Target, a CENP-V/GFA domain-containing protein from Tilletia: MPLLGSCLCKAVQVQVADDVLPLKFAQCFCQNCATSHSAPGCIVAGMLTKFVTITGPTTEYCDLETDSGKAVKRAFCPTCGTPIRSWPEIHPEVTALRGGLFARSSAAEDTAQKRGHDFVFSAPVEEMYTERRERQFPWLAAQSGAKQWARKGDY

Starting minibinder, 90 residues: GEEEEEVEALSDEELMEKLQKKKEKFEKFKEKIAENGGELDEEIKEEMERLLESVRDILKIGVKRGDDNKALNKLVQPMAQLIIILFDNV

The predicted pose of the binder on its target:
């Protein structure tokens, strides 16, 4: 069964193919993630772009302010601002899908009785920019069991 | 280009061998960053850029062929996650 997600206003719908389920999450604490999500870390799932189908209007931002200077493309809903995915410009075949899209499981009308089956987020297996987390969000603990990438970063 | 033509000429078995070697290089590089406390000095940044560039054509072709080859598809999928983890500020 494919996994369904949506933006806040539901104009953007996403469908994740069974091939990449269950999702494995990473949590990123870089400044760009904190700014774009207004949160102390964003939850992402890396996958091949061909396994995610996105319908509805999106707007792209080409972000050149990265620690390497290489562009990251960021897609979001132009109506509600929900981040959808990001990807390296040089590797469009991969996608960092934003985990928030699944926060309130979207069911087709004929499956409405599944409202009691909330999507359960697995614990992130990787945490990135953890020195940045320690500097700016010192009240947050490291996720035990997740590999820690101690980067400060400037973005 | 010449690299893309060379990769397209590979059999599925040869492509899988090359992808497996690249995956191993990504895993070793990931460990190198961890041993350095997760920090990217200039030498490590240059090595990362070379590694990410080196897989462009082979990954592109591997993804296409993976539609018809399950074993190849299983090898390519974890490469996506490795790239996302290693690429800056994704």
């Amino acid at each position: 069964m494919p996994l369904l997600g949506s933006c806040l206003c539901k104009a953007v719908q996403v469908q994740v193919a069974d091939d990449v389920l269950p999702l494995k999450f990473a949590q990123c604490f870089c400044q760009n993630c904190a700014t774009s999500h207004s949160a102390p870390g964003c939850i992402v799932a890396g996958m091949l772009t061909k396994f995610v189908t996105i319908t509805g209007p999106t707007t792209e931002y080409c972000d050149l302010e990265t620690d390497s200077g290489k562009a990251v493309k960021r897609a979001f809903c132009p109506t509600c601002g929900t981040p959808i995915r990001s990807w390296p410009e040089i590797h469009p075949e991969v996608t960092a899908l934003r985990g928030g899209l699944f926060a309130r499981s979207s069911a087709a009308e004929d499956t409405a009785q599944k409202r009691g089956h909330d999507f359960v987020f697995s614990a992130p297996v990787e945490e990135m920019y953890t020195e940045r987390r320690e500097r700016q969000f010192p009240w947050l603990a490291a996720q035990s069991g997740a590999k820690q990438w101690a980067r400060k970063g400037d973005y | 280009g010449e690299e893309e033509e060379e990769v397209e000429a590979l059999s599925d078995e040869e492509l899988m061998e090359k992808l497996q070697k690249k995956k191993e290089k990504f895993e070793k590089f990931k460990e190198k960053i961890a041993e350095n406390g997760g920090e990217l000095d200039e030498e490590i940044k240059e090595e990362m850029e070379r590694l990410l560039e080196s897989v462009r054509d082979i990954l592109k072709i591997g993804v296409k062929r993976g539609d018809d080859n399950k074993a190849l598809n299983k090898l390519v999928q974890p490469m996506a996650q490795l790239i996302i983890i290693l690429f800056d500020n994704v």

The site ran from a helix carrying the target's K50 and F51, across strands bearing L48, V94, M128 and W149, to loops around its D67, H91 and R151. The binder laid helix 4 and its C-terminal tail along this surface, with helices 2 and 3 contacting the edges. All structures and outcomes here were computed, and none was measured.

## Design 1: D67G/I84Y

With the starting design as the baseline, D67G/I84Y lowered predicted affinity. Glycine in helix 3 gave up the salt bridge to the target's K50. In helix 4, tyrosine reached the target's A26, V44 and A45 and hydrogen-bonded to the G46 backbone, but left V94 and T95. Either loss could have been responsible, and the starting design remained the current lead.

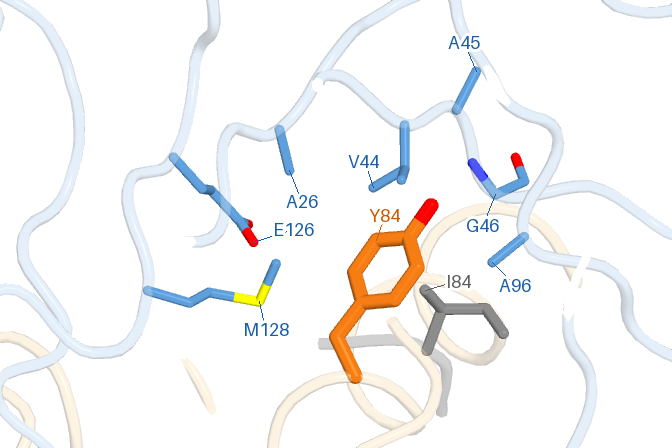
I84Y near target A26, V44, A45, G46 and A96, with the old side chain gray, the new one orange and target residues blue. Each close-up shows one of several predicted models, with close polar atoms joined by dashes; only those that persist from model to model count as bonds in the text.

## Design 2: M48R/L86I

The M48R/L86I variant was predicted to bind more tightly than the current lead, and replaced it. In helix 3, M48 had made no consistent contact, and arginine only grazed the target's S68. In helix 4, L86 had just brushed the target's R151, whereas I86 and its neighbors I85 and F87 formed backbone hydrogen bonds to it. That suggested a better-seated helix end, though neither mutation was tested alone.

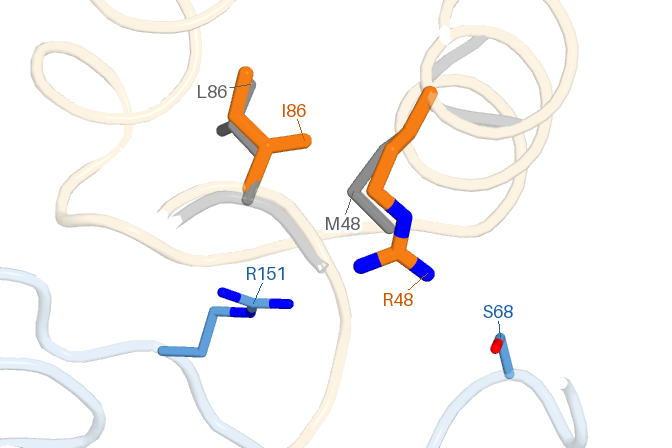
L86I and M48R with target S68 and R151.

## Design 3: I86K/F87M

Relative to the current lead, I86K/F87M made the modelled interaction far weaker. F87, at the end of helix 4, had nestled among the target's K70, V72, P88 and I90. Methionine lost K70 and I90 while reaching S86 and W87, and both mutated positions lost their backbone bonds to the target's R151, with lysine moving onto Y155. The whole binder shifted, pulling helix 2 off the target's E126 and W149, so the damage probably extended beyond the two side chains.

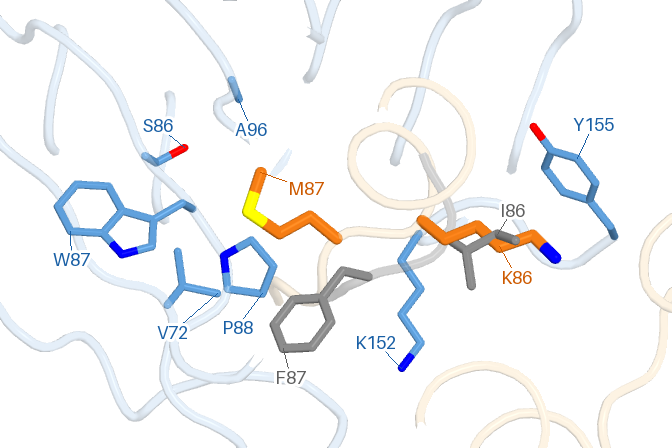
F87M and I86K with target V72, S86, W87, P88 and Y155.

## Design 4: V63Y/I86Y

V63Y/I86Y sharply lowered predicted affinity against the current lead. Y63 in helix 3 kept the target's K50 and E93 but lost L48. Y86 gave up the backbone bond to the target's R151, and the binder's I33 and I85 came away from W149. As in design 3, replacing I86 coincided with lost W149 contacts, hinting that long side chains fitted poorly there, although both designs carried another mutation.

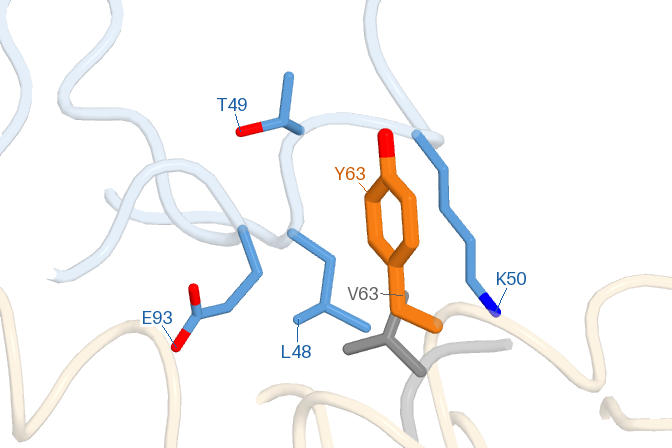
V63Y beside target L48, K50 and E93.

## Design 5: E39M/I83V

The E39M/I83V variant was expected to bind about as tightly as the current lead, which stayed in place. Methionine loosened a loop contact with the target's K152. In helix 4, the shorter valine kept the target's H91 but no longer reached V94. Neither lost contact appeared essential.

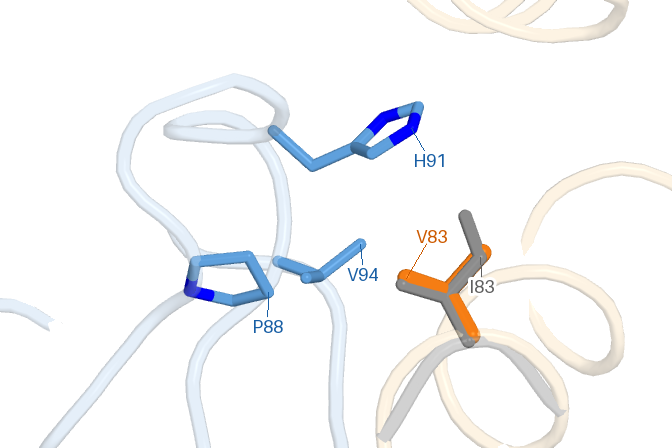
I83V with target P88, H91 and V94.

## Design 6: N73T/I85L

N73T/I85L made the predicted interaction stronger, giving a new lead. Both positions lay in helix 4. Threonine kept the hydrogen bond to the target's K50 and added contact with F51, plausibly through its methyl group. Leucine met the same target residues as isoleucine had, including M128 and W149. It generally suits a helix better, but the contacts did not settle which mutation helped.

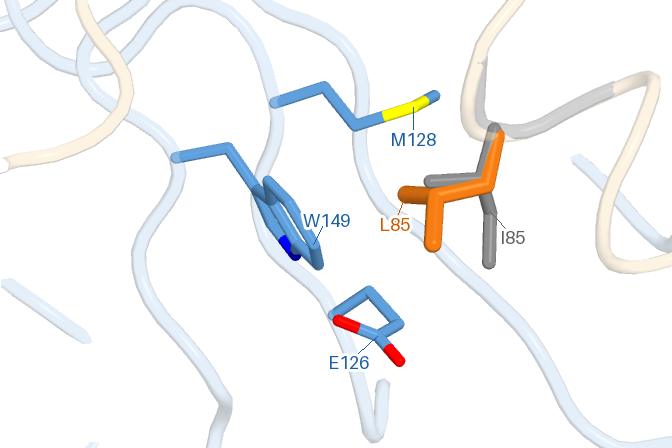
I85L against target E126, M128 and W149.

## Design 7: V76T/D88G

Measured against the current lead in the models, V76T/D88G raised predicted affinity, and both mutations were carried forward. Threonine in helix 4 touched the target's L48 just as valine had. In the tail, D88 had hydrogen-bonded to the target's S68, but also held a negative charge close to the target's D67. Glycine gave up those bonds and removed the repulsion, while the binder's E31 gained a salt bridge to the target's K147. Charge relief and a more flexible tail were plausible explanations, though T76 may have contributed.

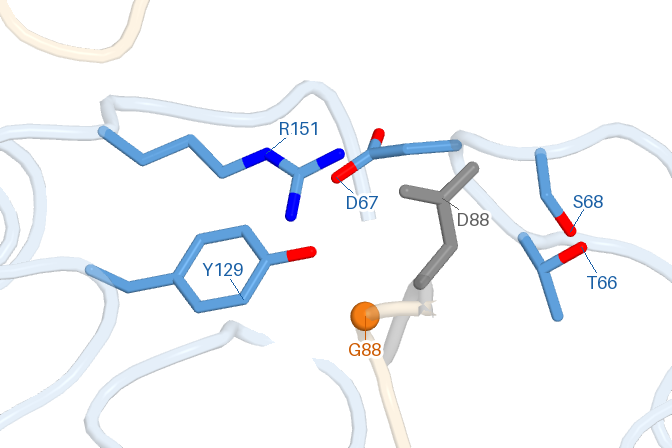
D88G near target T66, D67, S68, Y129 and R151.

## Design 8: K30R/Q81E

The K30R/Q81E variant was modelled as binding about as tightly as the current lead, and was not kept. Arginine in helix 2 preserved lysine's salt bridge to the target's E126 and its contact with W149. In helix 4, glutamate traded a hydrogen bond to the target's G46 backbone for a salt bridge to K24, apparently an even exchange.

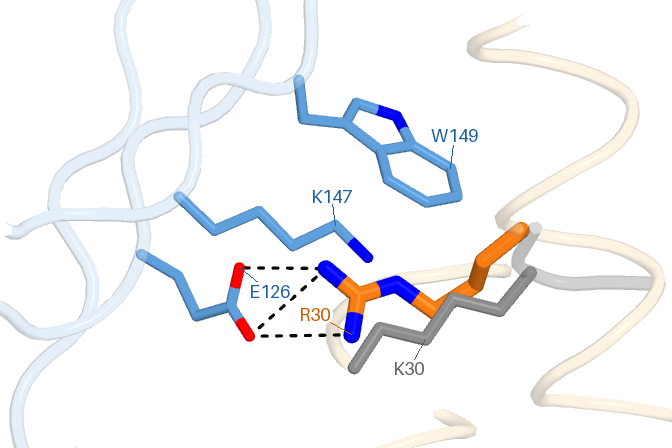
K30R with target E126, K147 and W149.

## Design 9: A80I/V90A

A80I/V90A made the predicted interaction much weaker than the current lead's. A80 in helix 4 had already fitted against the target's M47, L48 and V94. Isoleucine added G46, but the binder's nearby T76 lost the target's L48, suggesting crowding. At the C-terminus, V90 had rested against the target's S86, W87 and P88, with backbone bonds to S86 and R98. Alanine abandoned that spot for the target's C30, N32, D67 and Y129.

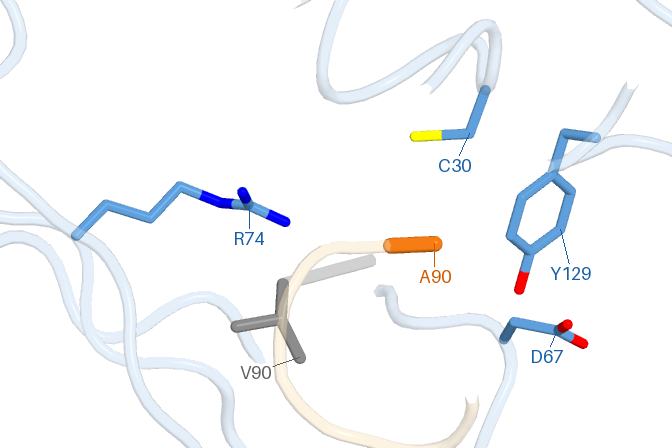
V90A near target C30, D67, R74 and Y129, with the old binder laid onto the new pose.

## Design 10: K30R/E49V

With the current lead as the baseline, K30R/E49V left predicted affinity about level and was set aside. R30 again held the target's E126 and W149, though it also came near the like charge of K147. Valine in helix 3 removed a salt bridge to the target's K70, which therefore seemed dispensable.

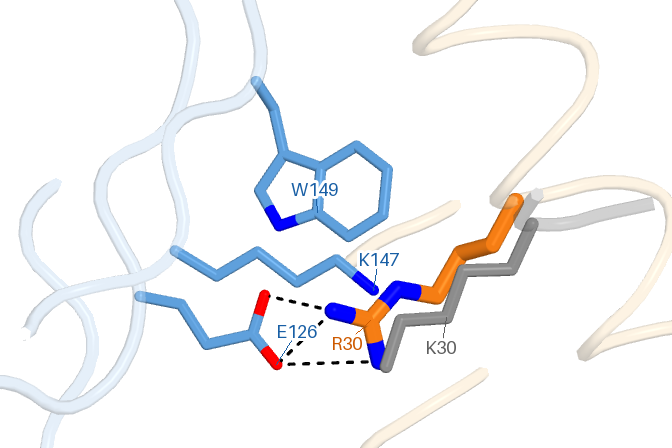
K30R beside target E126, K147 and W149.

## Design 11: K30R/L40Q

The K30R/L40Q variant was predicted to bind about as well as the current lead, and did not replace it. This time R30 kept the target's W149 but lost E126. Loop position 40 stayed marginal with either side chain, while the binder's E39 gained a salt bridge to the target's R151, possibly compensating.

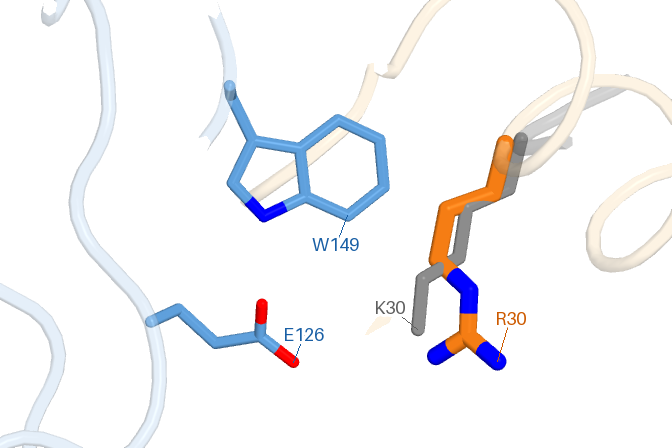
K30R with target E126 and W149.

## Design 12: E31D/G38A

E31D/G38A made the modelled interaction neither stronger nor weaker, so the current lead stood. Aspartate in helix 2 still paired with the target's K147 despite its shorter reach. Alanine firmed up a faint loop contact with the target's R151, to no evident benefit.

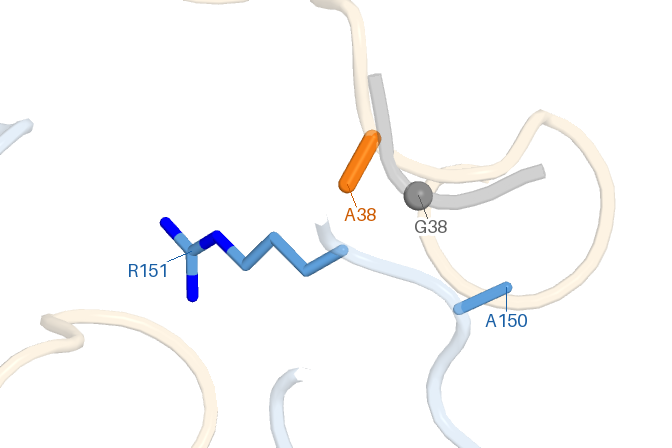
G38A next to target A150 and R151.

## Design 13: A80L/V90A

A80L/V90A greatly lowered predicted affinity from that of the current lead. Leucine kept the target's L48 and V94 but exchanged M47 for E93. A90 retained the backbone bonds to the target's S86 and R98 this time, yet its packing moved from S86, W87 and P88 to C28 and V44. Those bonds were evidently not enough to rescue the design. Since V90A was always paired with a larger residue at 80, the two effects could not be separated.

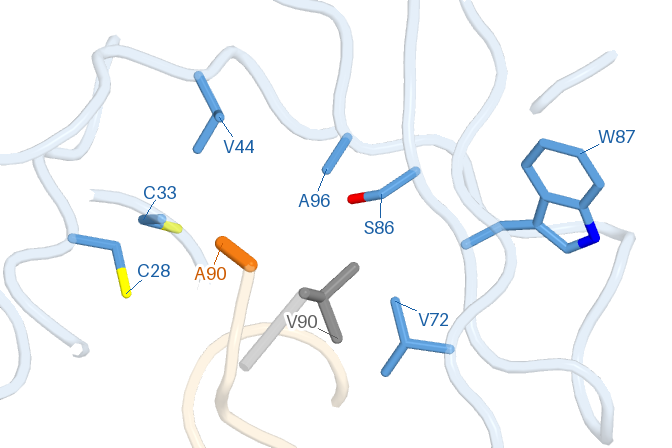
V90A among target C28, V44, S86 and W87.

## Design 14: T73N/L85T

The T73N/L85T variant was expected to bind about as tightly as the current lead, which was retained. Asparagine swapped contact with the target's F51 for a hydrogen bond to K50, and threonine still reached the target's M128 and W149. Both positions thus looked more tolerant than design 6 implied, although new contacts from the binder's K30, G38 and L40 may have masked a cost.

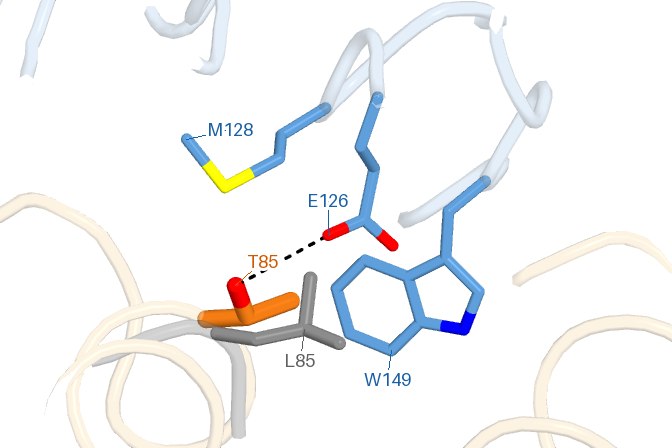
L85T against target E126, M128 and W149.

## Design 15: E49W/F87W

Relative to the current lead, E49W/F87W left the predicted interaction about as strong, and was not adopted. W49 replaced the salt bridge to the target's K70 with packing against K70 and I90. W87 kept the target's K70, V72 and P88 but lost S68 and I90. A larger ring seemed acceptable at 87, perhaps helped by W49 covering the target's I90.

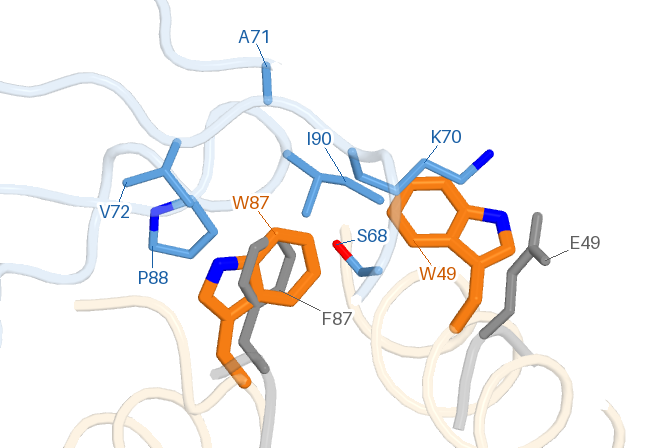
F87W and E49W with target S68, K70, V72, P88 and I90.

## The final design and what the predictions favored

The best overall was design 7, carrying M48R/N73T/V76T/I85L/L86I/D88G. It was predicted to bind far better than the start, with a confidently modelled interface.

Final sequence: GEEEEEVEALSDEELMEKLQKKKEKFEKFKEKIAENGGELDEEIKEERERLLESVRDILKIGVKRGDDNKALTKLTQPMAQLIILIFGNV

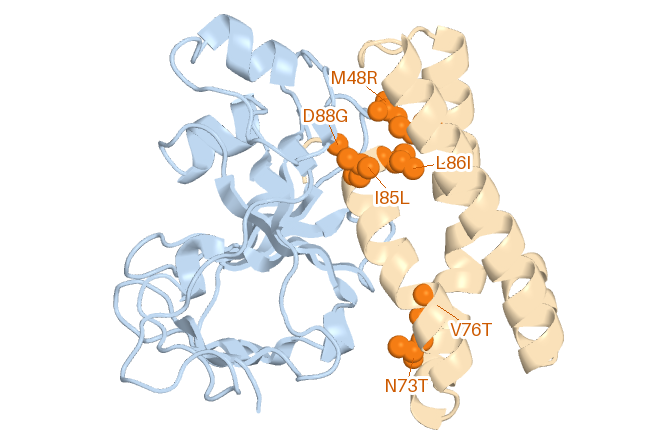
The whole final complex, with the target pale blue, the binder pale orange and side chains that differ from the start as orange spheres.

The predictions favored a largely nonpolar face on the binder's helix 4: small A80 against the target's M47, L48 and V94, aliphatic I84 over G46, V94 and A96, a medium-sized residue at 85 against M128 and W149, and an aromatic at 87 beside V72 and P88. They also favored isoleucine at binder position 86, and a tail with glycine at 88, N89 hydrogen-bonding to the target, and V90 against the target's S86, W87 and P88.

Around that core, the best model kept the binder's V63 near the target's L48, its D67 paired with K50, and a positive residue at 30 beside E126 and W149. Changes at binder positions 30, 31, 38 to 40 and 49 made little predicted difference.

The things to avoid, each inferred from paired mutations, were bulk at binder position 80 combined with a smaller residue at 90, lysine or tyrosine at 86, methionine at 87, tyrosine at 63 or 84, glycine at 67, and a negative charge at 88 next to the target's D67.